Researcher: The target is a Streptomyces protein of peptidase inhibitor family I36, with this sequence: MTRRGKQGAKSWPRHRRNPRFTATKATPGLQLSCRYGYLCMDVRGTVFNYYTCGLWTVSNWWGTGPWINNQTKGTVARFYRQSGNELWRSTAYSSGTADWAPVYSLRPC

The starting nanobody is: DVQLVESGGGLVQPGGSLRLSCAASESILDRAMMAWYRQGPGEQRELVAVIAPNGVMLYADSVKGRFTISRDNAKNMVYLLMSNLRPEDTAVYYCNRDYDSPWGQGTQVTVSS

Folding the sequences together gives this model.
Amino acid sequence: MTRRGKQGAKSWPRHRRNPRFTATKATPGLQLSCRYGYLCMDVRGTVFNYYTCGLWTVSNWWGTGPWINNQTKGTVARFYRQSGNELWRSTAYSSGTADWAPVYSLRPC
Amino acid sequence: DVQLVESGGGLVQPGGSLRLSCAASESILDRAMMAWYRQGPGEQRELVAVIAPNGVMLYADSVKGRFTISRDNAKNMVYLLMSNLRPEDTAVYYCNRDYDSPWGQGTQVTVSS
Repeated sequence: MTRRGKQGAKSWPRHRRNPRFTATKATPGLQLSCRYGYLCMDVRGTVFNYYTCGLWTVSNWWGTGPWINNQTKGTVARFYRQSGNELWRSTAYSSGTADWAPVYSLRPC
Repeated sequence: DVQLVESGGGLVQPGGSLRLSCAASESILDRAMMAWYRQGPGEQRELVAVIAPNGVMLYADSVKGRFTISRDNAKNMVYLLMSNLRPEDTAVYYCNRDYDSPWGQGTQVTVSS
């Protein structure tokens, strides 16, 4: 593999084949789409797409919206209430709708 | 092309506070997902906080309860209010639009006793 230049300010454009996290605007009237390997949630028109693990705290999440767990088969996403107790979970592959108001944190895989 | 300029970093003692600012060159922040990332020494850049146009927000667990992302659309500014800072928060902080805008130079935050 040829060495890339170590020149400071100049860099090649970032290629994002499987970005670990994106937040995108939902298209009204279109069904939620979720790439393989991702956990996807539509919260009042913002679609959060996770291709990573970890615990994430959410704020100002409310309204009912669709979700898709398209992570690797058998992978469990967990959703927690303010107390930290688990509210519900999803095992890939699955999808549904959720009321986001009681959700204060979540853990893909 | 939106240009984003980070500022507000500095040296602070543990437990201290800083407010980072992200200035946009265009008035399009009200339609964009805005995010703060950080990169510590020898580490990969990691997501810290997100704010969407409709006000939904998301935080990494490591900063919950200590950091607050906010937006002032009239001034084309995004902020990260950091409180109760810890040495492990030491990093260069970057803002980004829709996670795919060009990275700026960032602003250094150093938390040391």

Modeller: Every structure and binding effect here is a computed prediction, not a measurement.

Researcher: Numbering sequentially along each chain, the binder's L58, in CDR2, rests against the target's F48, Y50 and W56. What's the predicted effect of L58V on binding?

Modeller: Neutral, so the starting design remains the incumbent. Valine keeps target F48 and W56 and trades Y50 for W61, while binder A60 loses touch with W56. This aromatic patch seems to accept either aliphatic side chain.

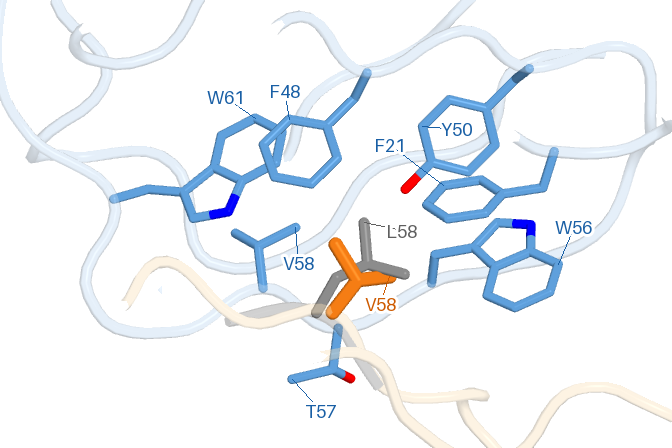
L58V beside target F48, Y50, W56 and W61, with the old side chain gray, the new one orange and the target blue. The close-ups each come from a single predicted structure, whose polar contacts are dashed; the text counts only contacts that most of the models share.

Researcher: Binder N54, in CDR2, hydrogen-bonds to target V43, R44 and T46. Does the N54D variant show enhanced predicted affinity?

Modeller: No, greatly diminished, and no reliable pose emerges. Aspartate has the same shape but lacks the amide NH2, so it probably cannot donate hydrogen bonds to the target's backbone.

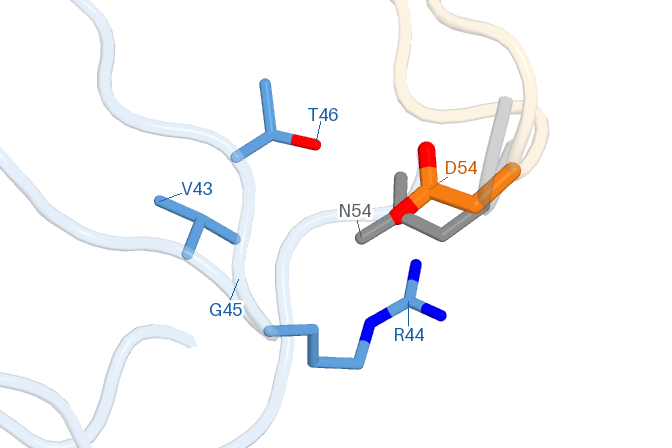
N54D with target V43, R44 and T46.

Researcher: Binder Y59, also in CDR2, pairs backbone to backbone with target T57. Weaker or stronger in the model: the binder with Y59V?

Modeller: Much weaker, with no dependable placement. Valine could make the same backbone bond, so the contacts don't explain this. Perhaps the ring supports the binder's own strand.

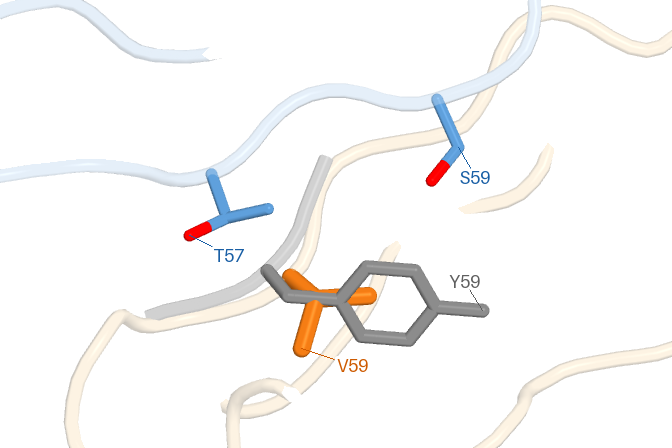
Y59V with target T57 and S59.

Researcher: The backbone of binder G55, in CDR2, hydrogen-bonds to target N60. What's the computed effect of G55R?

Modeller: Neutral, and the incumbent stands. The N60 bond survives, but arginine adds no contact, and binder N54 loses its bond to target V43 and one to R44. There appears to be room for the side chain, but no use for it.

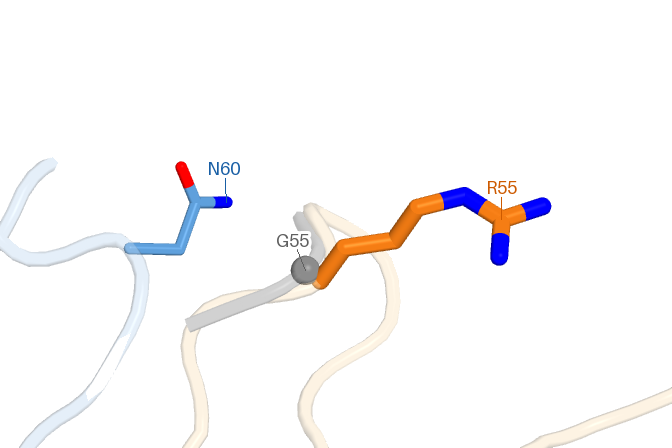
G55R with target N60.

Researcher: Back to binder N54 and its bonds to target V43, R44 and T46. Is N54T predicted to enhance affinity?

Modeller: No, affinity is diminished and the pose becomes uncertain. Threonine is polar, but likely too short to bridge the partners that the amide reaches.

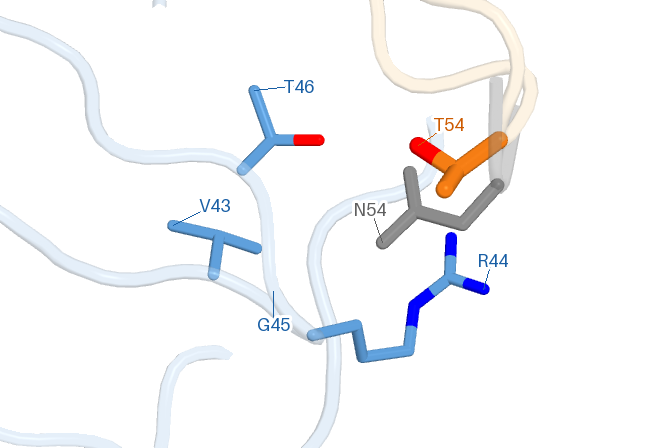
N54T with target V43, R44 and T46.

Researcher: Binder L58 lies on the rings of target F48, Y50 and W56. Does L58F make predicted binding weaker or stronger?

Modeller: Weaker, without a trustworthy pose. Since valine is tolerated, I suspect that a larger, rigid ring cannot fit among the target's own.

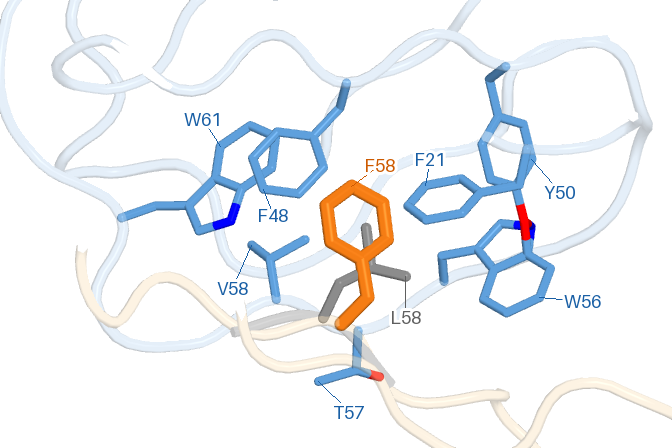
L58F with target F48, Y50 and W56.

Researcher: Binder A52, in CDR2, touches target T46. What effect is expected from A52L?

Modeller: Strongly negative, and the model finds no convincing complex. A methyl already reaches T46, so leucine probably pushes the two surfaces apart.

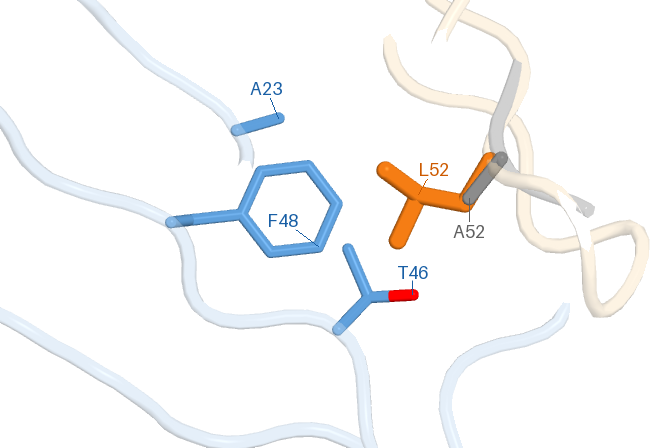
A52L laid onto the earlier design's pose, with target A23, T46 and F48.

Researcher: Binder M57, in CDR2, lies against target S59 and makes backbone hydrogen bonds to S59 and W61. Does M57Y enhance modelled affinity over the incumbent?

Modeller: No, it is sharply diminished, and the binder has no clear position. Flexible methionine may settle against S59 in a way that a stiff ring cannot while keeping the backbones paired.

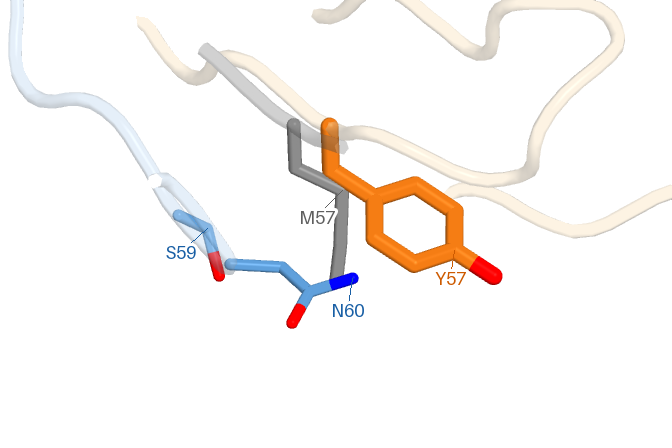
M57Y with target S59 and N60.

Researcher: Take binder N54 again, bonded to target V43, R44 and T46. Weaker or stronger by prediction: N54W?

Modeller: Far weaker, with no credible pose. The indole is probably too bulky for this turn. Charged, shorter and larger replacements all lose, which suggests that the site needs both asparagine's size and its bonding pattern.

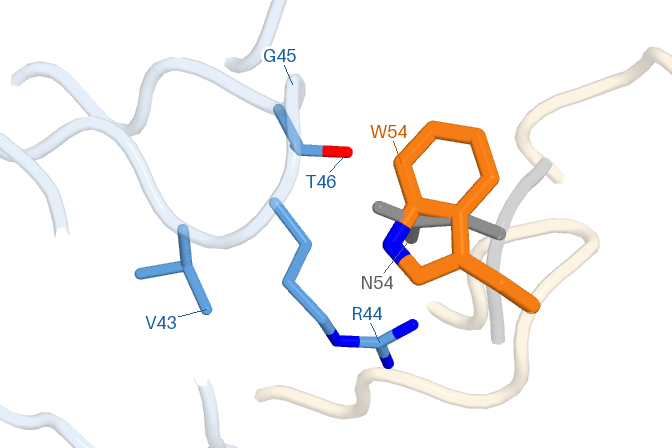
N54W with target V43, R44 and T46.

Researcher: Binder V56, in CDR2, contacts target T46, F48 and W61. What's the predicted effect of V56P?

Modeller: Positive, and this variant becomes the incumbent. Proline keeps F48 and exchanges T46 and W61 for V43 and R44. Its ring may fit that corner better, and may hold the CDR2 turn in its bound shape.

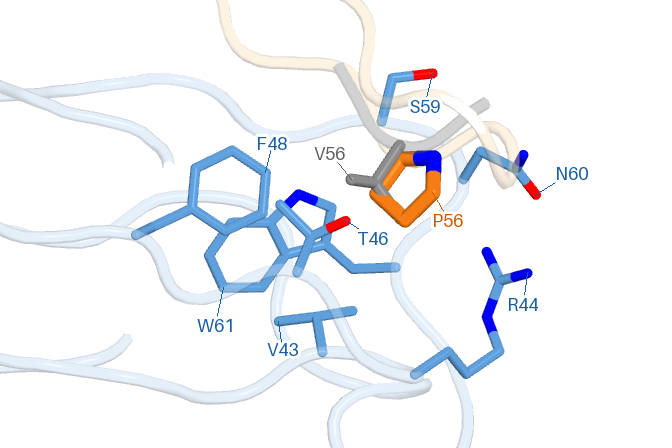
V56P with target V43, R44, T46, F48 and W61.

Researcher: In that incumbent, binder M33 of CDR1 touches only target A23. Does adding M33W enhance computed affinity?

Modeller: Yes, enhanced, and the change is kept alongside V56P. Tryptophan spreads over target F21, T22 and A23 and hydrogen-bonds to the backbone of A23. The indole likely helps by offering a broad face and an NH donor together.

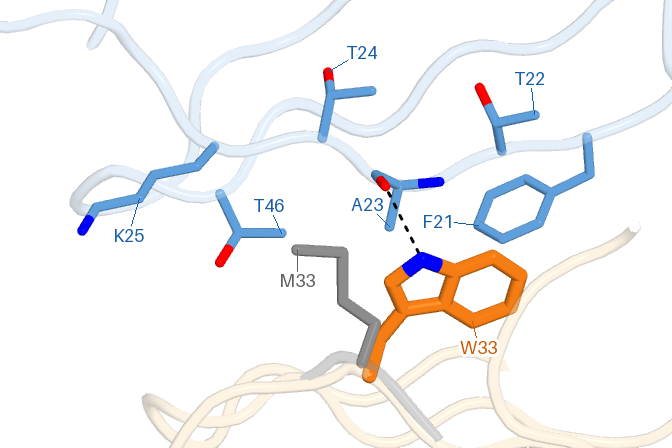
M33W with target F21, T22 and A23.

Researcher: Binder Y59 still has its backbone bond to target T57. Is Y59R expected to bind more weakly or more strongly?

Modeller: Much more weakly. That bond persists and binder D61 gains one to T57, but the pose shifts. An added hydrogen bond need not mean an improvement. As with valine, losing the ring may unsettle the strand.

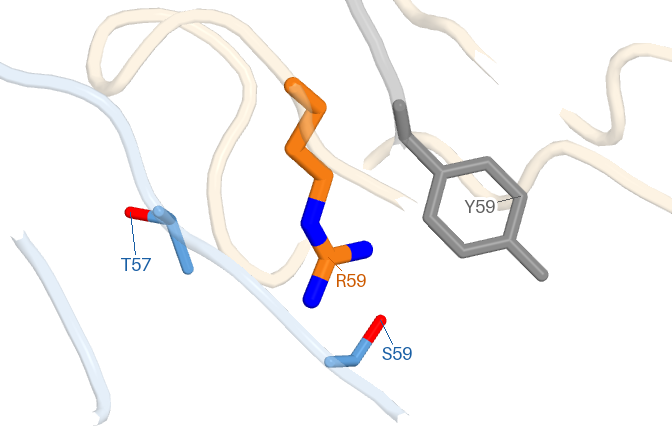
Y59R with target T57 and S59.

Researcher: Binder Y99, in CDR3, now leans on target P19. What does the model make of Y99G?

Modeller: The effect is positive, so it joins V56P and M33W in the incumbent. Glycine makes no lasting target contact, and the binder repositions. The contacts don't explain the gain, though removing the ring may let the rest of the interface seat better.

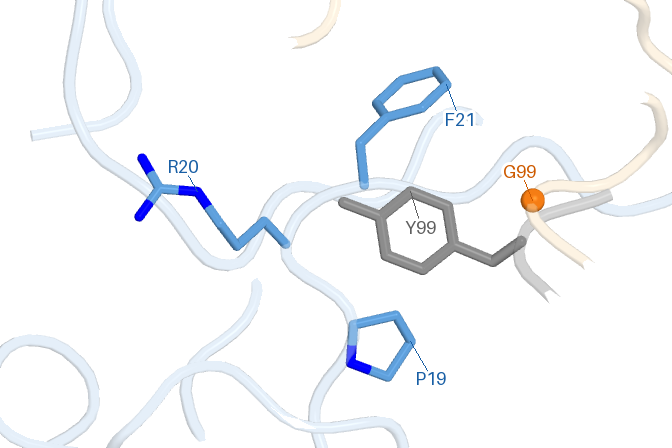
Y99G with target P19, R20 and F21.

Researcher: Its CDR3 neighbour D100 has no persistent contact with the target. Does the D100E variant show enhanced predicted affinity?

Modeller: No, comparable, so aspartate stays. Glutamate finds no steady partner either, and extending the same charge by one carbon presumably matters little away from the interface.

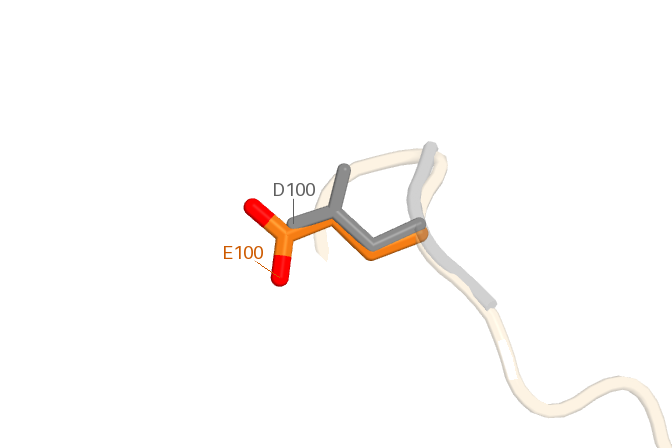
D100E, with no target residue close enough to be drawn.

Researcher: Binder W33 covers target F21, T22 and A23 and bonds to the A23 backbone. Weaker or stronger in the model: W33Y?

Modeller: Far weaker. Tyrosine contacts target A23, T24 and T46, with hydrogen bonds to T46 and the backbones of T24 and K25. It leaves F21 and T22, however, and the new bonds apparently cannot make up for that packing and the lost A23 bond.

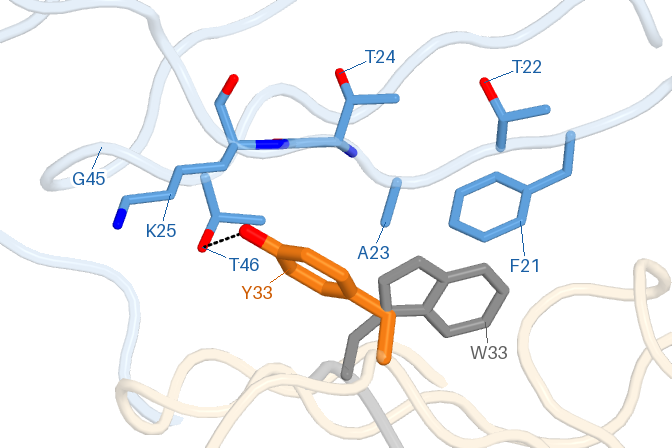
W33Y with target F21, T22, A23, T24, K25 and T46.

Researcher: Binder Y59 meets target T57 through its backbone alone. What's the computed effect of Y59F?

Modeller: Neutral, and the incumbent keeps tyrosine. The backbone bond holds, so the hydroxyl looks dispensable. Set beside valine and arginine, this points to the aromatic ring as what counts, perhaps by bracing the binder itself.

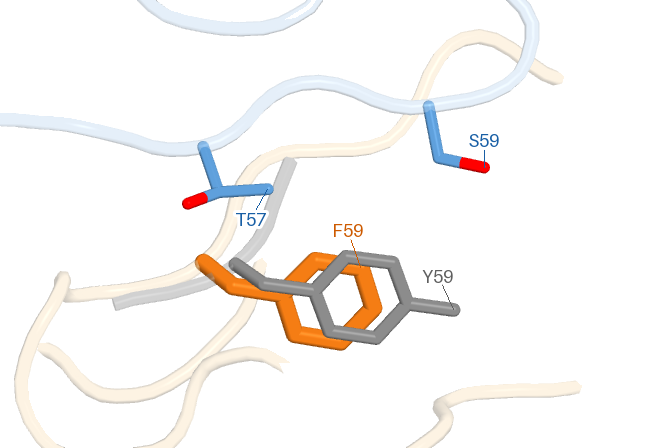
Y59F with target T57 and S59.

Researcher: Consider binder W33 on target F21, T22 and A23, with its bond to A23. Is W33F predicted to enhance affinity?

Modeller: No, affinity is greatly diminished. Phenylalanine lies on target A23, T24 and T46 without a hydrogen bond, and binder L58 loses a contact with target F21. Both single rings miss F21 and T22, so the indole's reach and donor probably matter more than aromaticity alone.

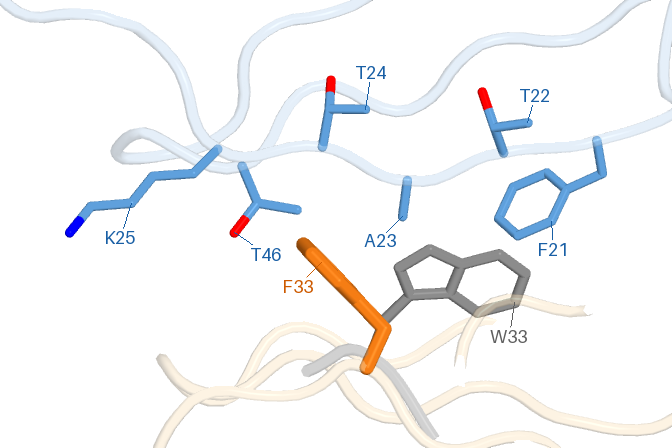
W33F with target F21, T22, A23, T24 and T46.

Researcher: Which design comes out best overall?

Modeller: The one carrying M33W, V56P and Y99G. It is predicted to bind far better than the start, with a confidently modelled interface. Its sequence is: DVQLVESGGGLVQPGGSLRLSCAASESILDRAWMAWYRQGPGEQRELVAVIAPNGPMLYADSVKGRFTISRDNAKNMVYLLMSNLRPEDTAVYYCNRDGDSPWGQGTQVTVSS

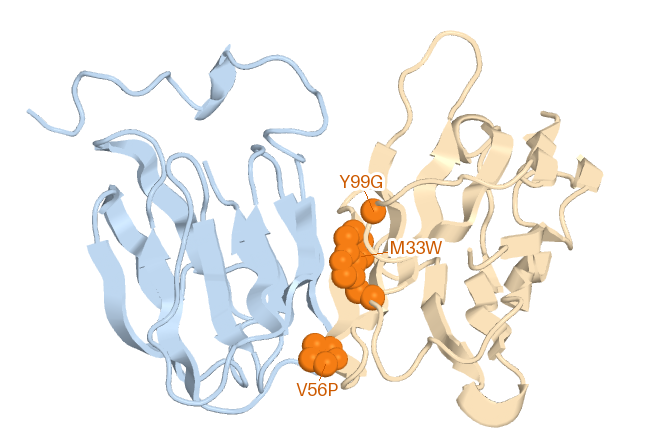
The final complex, with the target pale blue, the binder pale orange and the side chains that differ from the start as orange spheres.

Researcher: What does this target want from a binder?

Modeller: The predictions favor an interface built on CDR2 and the adjoining framework. The backbones of binder M57, Y59 and D61 pair with target S59, T57 and L55. Binder L47, V50, L58 and A60 together cover target F21, Y50 and W56. At the edges, binder Q44 bonds to target R14 and binder K64 rests on target T57, though neither position is varied here.

In CDR2, the predictions favor a small residue at 52, asparagine at 54 to bond with target R44 and T46, and proline at 56 against target V43, R44 and F48. They prefer methionine to tyrosine at 57, a modest aliphatic side chain at 58 and an aromatic ring at 59. Elsewhere they favor tryptophan at 33, spanning target F21 to A23, and glycine over tyrosine at 99. Positions 55 and 100 tolerate the changes tried, without gain.

They argue against extra bulk at 52, 57 or 58, replacing N54, removing the ring at 59 or shrinking W33 to a single ring, even when a change brings new hydrogen bonds.